The target is thiamine-phosphate synthase from Spirochaetaceae.

Target sequence: MAELYGFASNLEEAQMLMAAGVSVIQYRNKGQDHDSLVSTVKKIMTHSHSYPHVQIIVNDSLEAALESAAHGVHLGQDDGDYKSICKQYAQKLMIGVSVDTVQEAIEAEQAGAHSIGAGAVFGSLTKPEAPHMGVPLLKEICRSVSVPVSAIGGITLENLDEVMQAGASYICVISDIMGRDEPELRIQEYLKKLEEG

Starting binder sequence: MRLDAVLRIITVRGPGGRRQYFIHFVRDLDTGELTVEIFSRRPLTPEDKRDLLEAVERNRENFTDEQREVIREKLRR

This is the structural model for those sequences.
């Protein structure tokens, strides 16, 4: 039922995630200039044609997503006026929006977002002092909208069952896959557990 | 290479509930070629492909003739 959502910072990582069977891949590399970002995503898109059902999502940059004809873009609350972007571009590509609250999720869906990113569900690995949402709020968000919810932040195999039971459609995992010596093996562990649940 | 993309969403309702399809068209503005990718939460069975084609026809005013043709070609494979 829930599907794995991975993150790549270069072409080789995106290729590995596709080959391992990850359904959605967000490309995220804050150190790249615009032209390099577009060029890399275009290469990822070409490779993705060998993997039907894999979605390629660009982080933050609507312009790069449009120029590369990526399947979608993911925006935070501070990435431009996301409501205006949804109004203008929801018929061009998929738009995901990060939210922290039930009200934000409802507003993003009403604005035309195709998916909601909800997190951090568990403690932030990069901002340990930031508050985290917890599973009860994740569950309320999942119940409040009809679009798919992607759960993100601190997810591991050990806490995965709680996230799936909250109703998340996508399980976003970064460090518990990409921080491993053998990320392909870890992906298979996730896919097996998701198939069982 | 200059690309233009269009997204269309179709919801198909049946005995098992509703199912959404995201239809992503890409036009190469240098060659004029139009291609399509179709996304859903699960792989499409032959029945799913038939149901989707019927839904596209019921909503034909939302698609160009060319768009409908590339959908037919994609689902035949």
């Amino acid at each position: 039922m829930a599907e794995l959502y991975g993150f790549a910072s270069n072409l080789e990582e995106a290729q590995m995630l596709m080959a391992a069977g990850v359904s959605v891949i967000q490309y995220r590399n804050k150190g790249q200039d615009h032209d390099s970002l577009v060029s890399t995503v275009k290469k990822i898109m070409t490779h993705s044609h060998s993997y039907p059902h894999v979605q390629i999502i660009v982080n933050d940059s609507l312009e790069a997503a449009l120029e590369s004809a990526a399947h979608g873009v993911h925006l935070g609350q501070d990435d431009g006026d996301y409501k205006s972007i949804c109004k203008q571009y929801a018929q061009k590509l998929m738009i995901g929006v990060s939210v922290d609250t039930v009200q934000e999720a409802i507003e993003a869906e009403q604005a035309g977002a195709h998916s909601i990113g909800a997190g951090a569900v568990f403690g932030s690995l990069t901002k340990p002092e930031a508050p985290h949402m917890g599973v009860p709020l994740l569950k309320e968000i999942c119940r409040s909208v009809s679009v798919p919810v992607s759960a993100i932040g601190g997810i591991t195999l050990e806490n995965l069952d709680e996230v799936m039971q909250a109703g998340a459609s996508y399980i976003c995992v970064i460090s518990d896959i990409m921080g491993r010596d053998e990320p392909e093996l870890r992906i298979q562990e996730y896919l097996k557990k998701l198939e069982e649940g | 290479m200059r690309l233009d993309a269009v997204l269309r969403i179709i919801t198909v309702r049946g005995p098992g509930g509703r199912r959404q399809y995201f239809i992503h068209f890409v036009r190469d503005l240098d060659t004029g070629e139009l291609t399509v990718e179709i996304f859903s939460r699960r792989p499409l069975t032959p029945e799913d492909k038939r149901d989707l084609l019927e839904a596209v026809e019921r909503n034909r005013e939302n698609f160009t003739d060319e768009q409908r043709e590339v959908i037919r070609e994609k689902l035949r494979r």

All structures and outcomes here are a model's predictions, and real binding may differ.

## Loop positions 1 and 41

What does M1I/R41A do to the starting binder? The design ranks far worse. I1 keeps the backbone hydrogen bond to target K42. A41, however, only grazes target E3, giving up arginine's salt bridge there and its hydrogen bonds to target M1 and S169. Binder E37 also loses target H71. Alanine may be too small to replace what arginine supplied, though M1I could contribute.

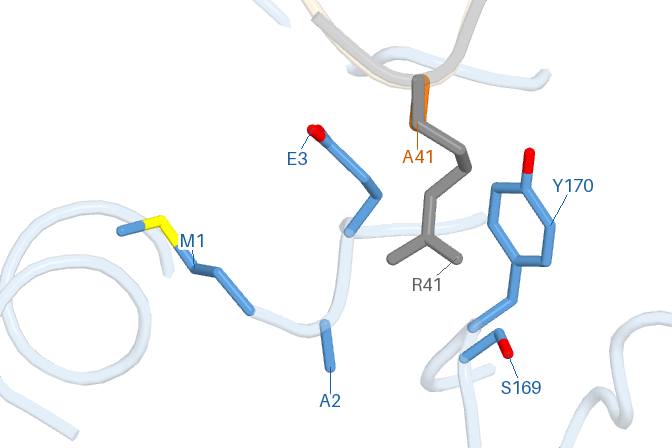
R41A near target M1, E3 and S169, with the old side chain gray, the new one orange and target residues blue. The close-ups each come from a single predicted structure, whose polar contacts are dashed; the text counts only contacts that most of the models share.

## Glycine and phenylalanine in strand 1

How does V6G/R8F fare? It is computed to be highly unfavorable, with no reliable placement on the target. Both original residues only brushed target Q91, and V6 also K92, so lost contacts explain little. Flexible glycine may destabilize the strand.

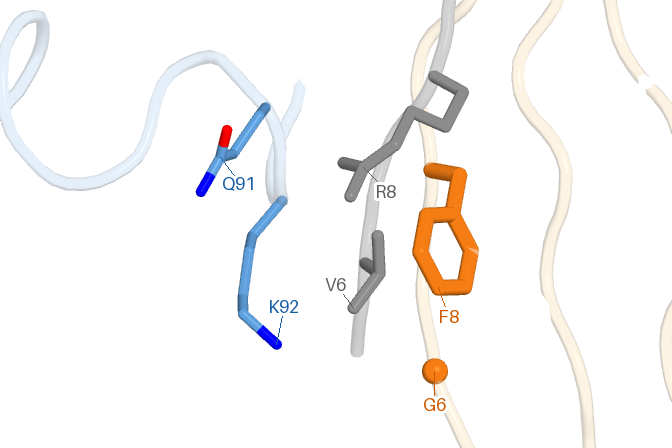
V6G and R8F beside target Q91 and K92.

## Larger rings in strand 2

Is there room for F22Y/H24W? This design ranks much worse. Y22 still rests on target M94 but leaves H114. W24 packs against target H71 and M94, and its backbone hydrogen-bond partner switches from A70 to H71. Binder E37 and F39 stop packing on H71, and F39 also loses M94, suggesting that the bulky tryptophan crowds its neighbors.

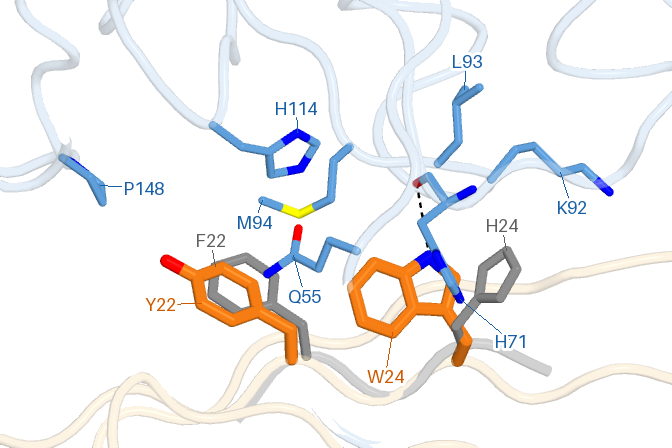
F22Y and H24W around target H71, M94 and H114.

## Arginines 8 and 18

What follows from R8Y/R18P? The pair is computed to be strongly unfavorable, and the complex becomes uncertain. R8 only skimmed target Q91 and R18 had no stable partner, so the contacts offer no explanation. Proline, lacking a backbone NH, might disturb strand 2.

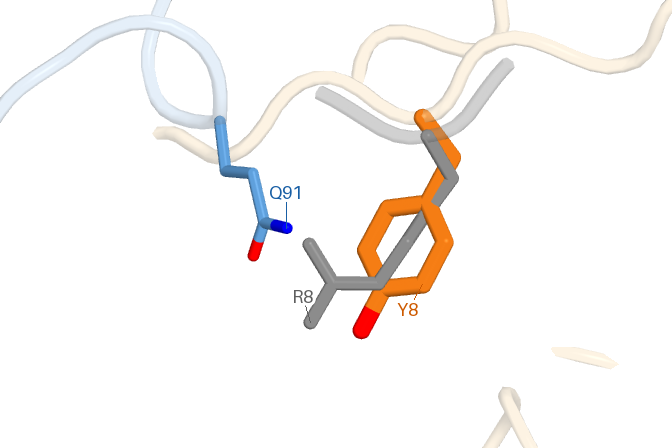
R8Y near target Q91.

## Polar residues in strand 1

Does A5S/V6H help? It ranks worse. S5 gains a hydrogen bond to the backbone of target K92, while H6 stays as marginal as valine was. Elsewhere, binder P43 settles onto target H53, but E37 loses H71. The added hydrogen bond does not deliver a net gain.

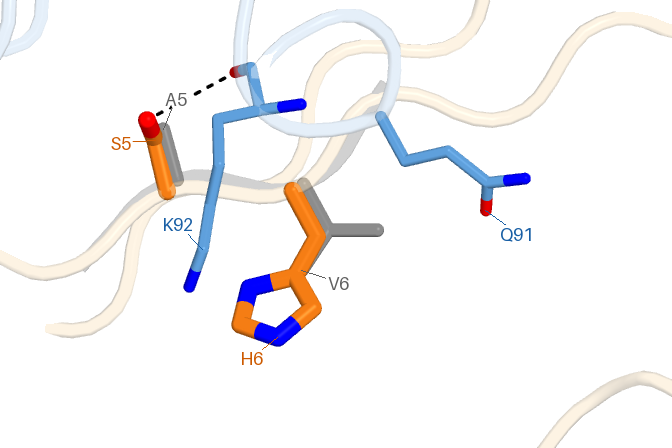
A5S and V6H beside target Q91 and K92.

## Neighbors in strand 3

What about E37N/I38Y? The change is computed to be unfavorable. E37 hydrogen-bonded to and packed against target H71, whereas N37 merely brushes H49. Y38 only grazes target P52, where isoleucine had no lasting contact. Binder P43 again gains H53, but neither new side chain appears to contribute much.

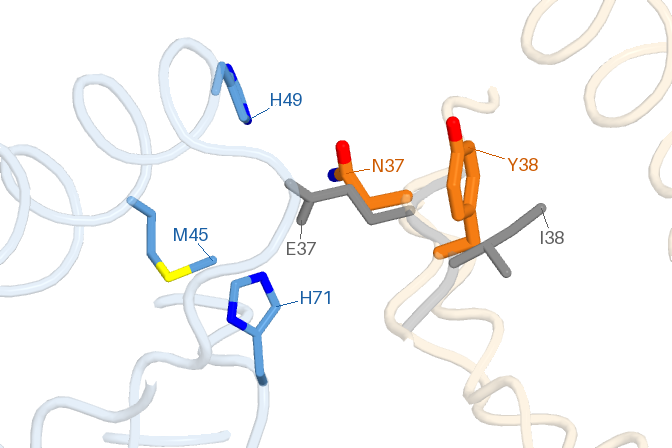
E37N and I38Y with target M45, H49 and H71.

## Tyrosine 22 with leucine 43

Where does F22Y/P43L land? It ranks about the same, and the start remains the best design so far. Y22 keeps phenylalanine's packing on target M94 and H114, while loop residue L43 lies against H53, which proline hardly reached. Tyrosine seems tolerated, making H24W the likelier problem in F22Y/H24W.

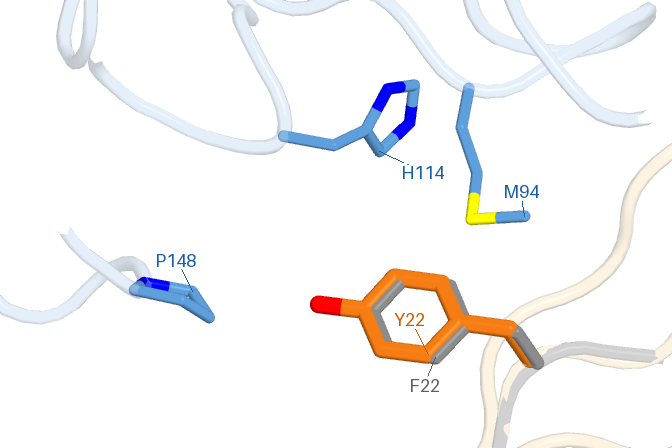
F22Y with target M94, H114 and P148.

## Histidines at 3 and 18

Is L3H/R18H an improvement? No, it ranks worse. H3 packs on target A69 as leucine did, and position 18 remains without a partner. Yet hydrogen bonds disappear from binder M1, H24 and E37 to target K42, A70 and H71, respectively. A polar ring may sit less well than leucine against alanine's methyl group, nudging nearby residues.

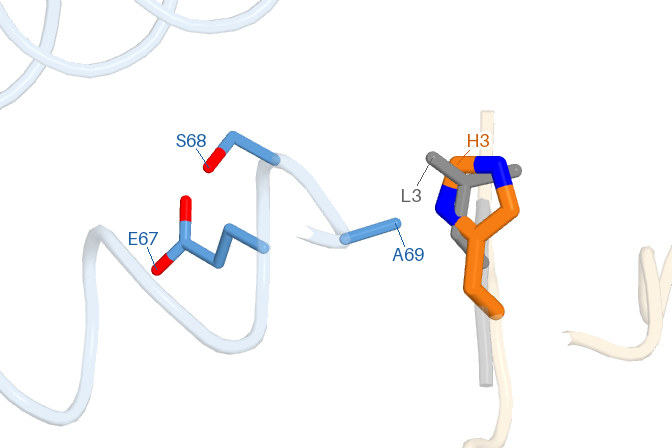
L3H beside target E67, S68 and A69.

## The amino terminus

What happens with M1E/D4Q? The computed effect is very unfavorable. Position 1 loses its backbone hydrogen bond to target K42, and neutral Q4 cannot keep aspartate's salt bridge with K92. The binder shifts: L3 moves from target A69 to H49, R8 meets K92, and L7 gains H71 but loses L93 and its backbone bond to Q91. One or both original residues probably help align strand 1.

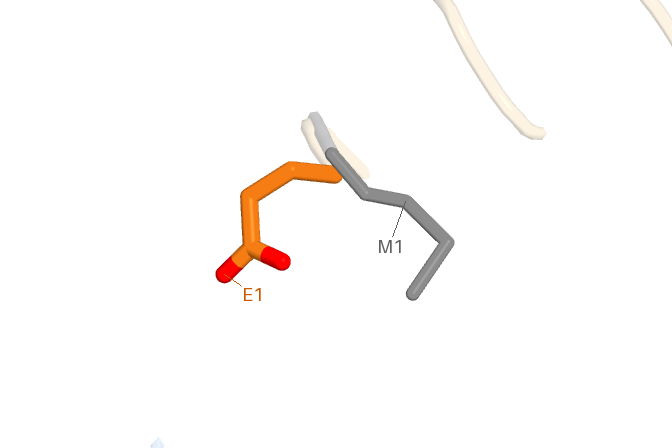
M1E, with the old binder laid onto the new pose and no target residue close enough to draw.

## Aliphatic residues at 7 and 37

Can the binder take L7V/E37L? The design ranks far worse and has no dependable pose. L7 paired its backbone with target Q91 and packed across Q91 through M94 and H114. Shorter valine may not span that patch, and leucine at 37 cannot make glutamate's side-chain hydrogen bond to H71. Their separate effects are unknown.

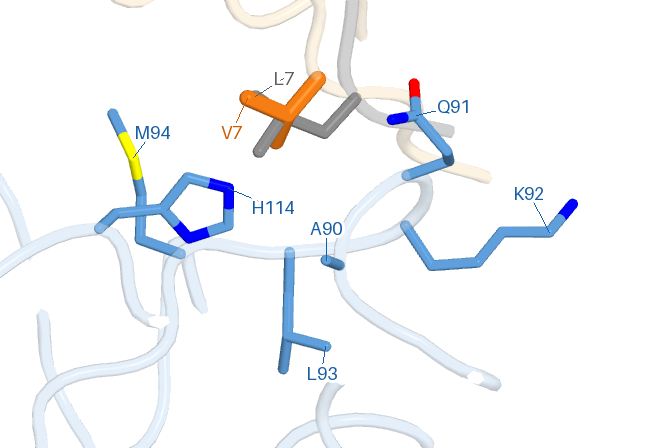
L7V with target A90 through M94 and H114.

## Smaller residues at 22 and 37

How does F22L/E37T compare? It is computed to be unfavorable. L22 holds target M94 but not H114, T37 makes only glancing contact with P52 and H71, and binder F39 slips off M94. An aromatic ring at 22 may be better shaped to cover both M94 and H114.

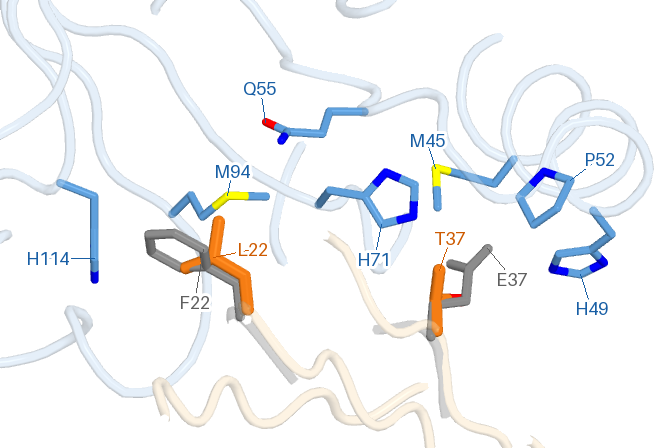
F22L and E37T near target P52, H71, M94 and H114.

## Positions 24 and 42

What comes of H24M/R42I? It ranks much worse, and the model cannot place the binder with confidence. Loop residue R42 had no consistent target contact, whereas H24 packed on H71 and hydrogen-bonded to the A70 backbone. Methionine lacks histidine's polar ring, a plausible cause, though R42I is not tested alone.

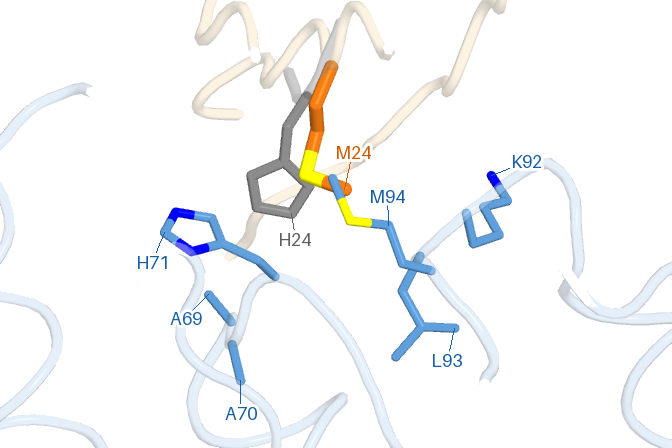
H24M near target A70 and H71.

## Trimming strand 3

What is the effect of E37S/F39L? It ranks better and becomes the best design so far, so both mutations carry forward. S37 only just reaches target H71, and L39 keeps Q55 and H71 while releasing H53 and M94. Binder R41 gains a hydrogen bond to the backbone of target S169. Smaller side chains may let the sheet seat more comfortably, but neither mutation can be credited alone.

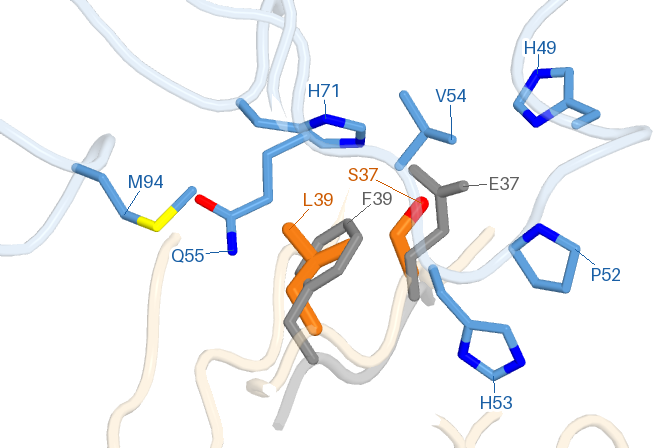
E37S and F39L near target H53, Q55, H71 and M94.

## Leucines 3 and 7

Does L3S/L7H build on E37S/F39L? It is computed to be highly unfavorable by comparison. S3 scarcely reaches target A69. H7 keeps the backbone pairing with Q91 and adds hydrogen bonds to the A90 and L93 backbones, but loses M94. Binder R41 also loses its bond to the S169 backbone. The new polar contacts seem a poor trade for hydrophobic packing.

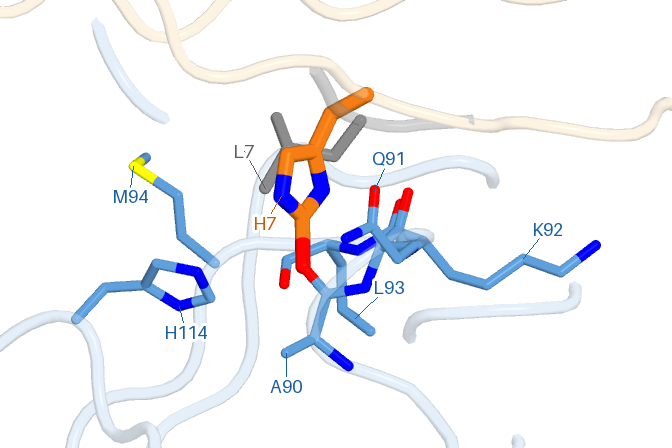
L7H with target A90 through M94 and H114.

## The loop after strand 3

What does R41V/P43A do on the E37S/F39L background? It ranks better, and both mutations are kept. V41 exchanges arginine's salt bridge to target E3 and hydrogen bonds to M1 and S169 for packing against P148, S169 and Y170. A43 rests on target H53, as proline did in this background. The salt bridge therefore looks dispensable, and valine may fill a nonpolar patch that alanine could not, although the accompanying mutations differ.

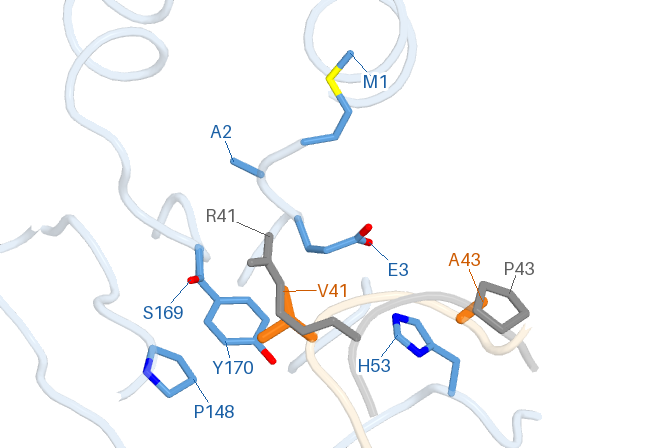
R41V and P43A with target E3, H53, P148, S169 and Y170.

## What the predictions favor

The best design overall carries E37S/F39L/R41V/P43A and ranks far better than the start, with a confidently predicted interface.

Final binder sequence: MRLDAVLRIITVRGPGGRRQYFIHFVRDLDTGELTVSILSVRALTPEDKRDLLEAVERNRENFTDEQREVIREKLRR

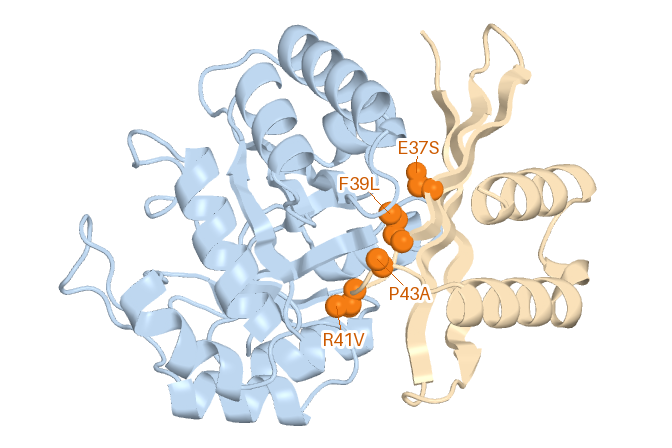
The final complex, with the target pale blue, the binder pale orange and side chains that differ from the start as orange spheres.

Along strand 1, the predictions favor leucine at 3 against target A69 and leucine at 7 across Q91 through M94 and H114. Binder M1 bonds to target K42 through its backbone, and acidic D4 pairs with K92. Strand 2 suits an aromatic residue at 22 over target M94 and H114, histidine at 24 against A70 and H71, and hydrophobic V26 on A69.

From strand 3 onward, compact side chains are favored. S37 hydrogen-bonds to target H71 in the final model, L39 packs on Q55 and H71, V41 meets P148, S169 and Y170, and A43 touches H53.

The predictions argue against polar replacements for leucines 3 and 7, tryptophan or methionine at 24, losing the charge at 4, and glycine or proline in the strands. Because all mutations come in pairs, each of these cautions is an inference.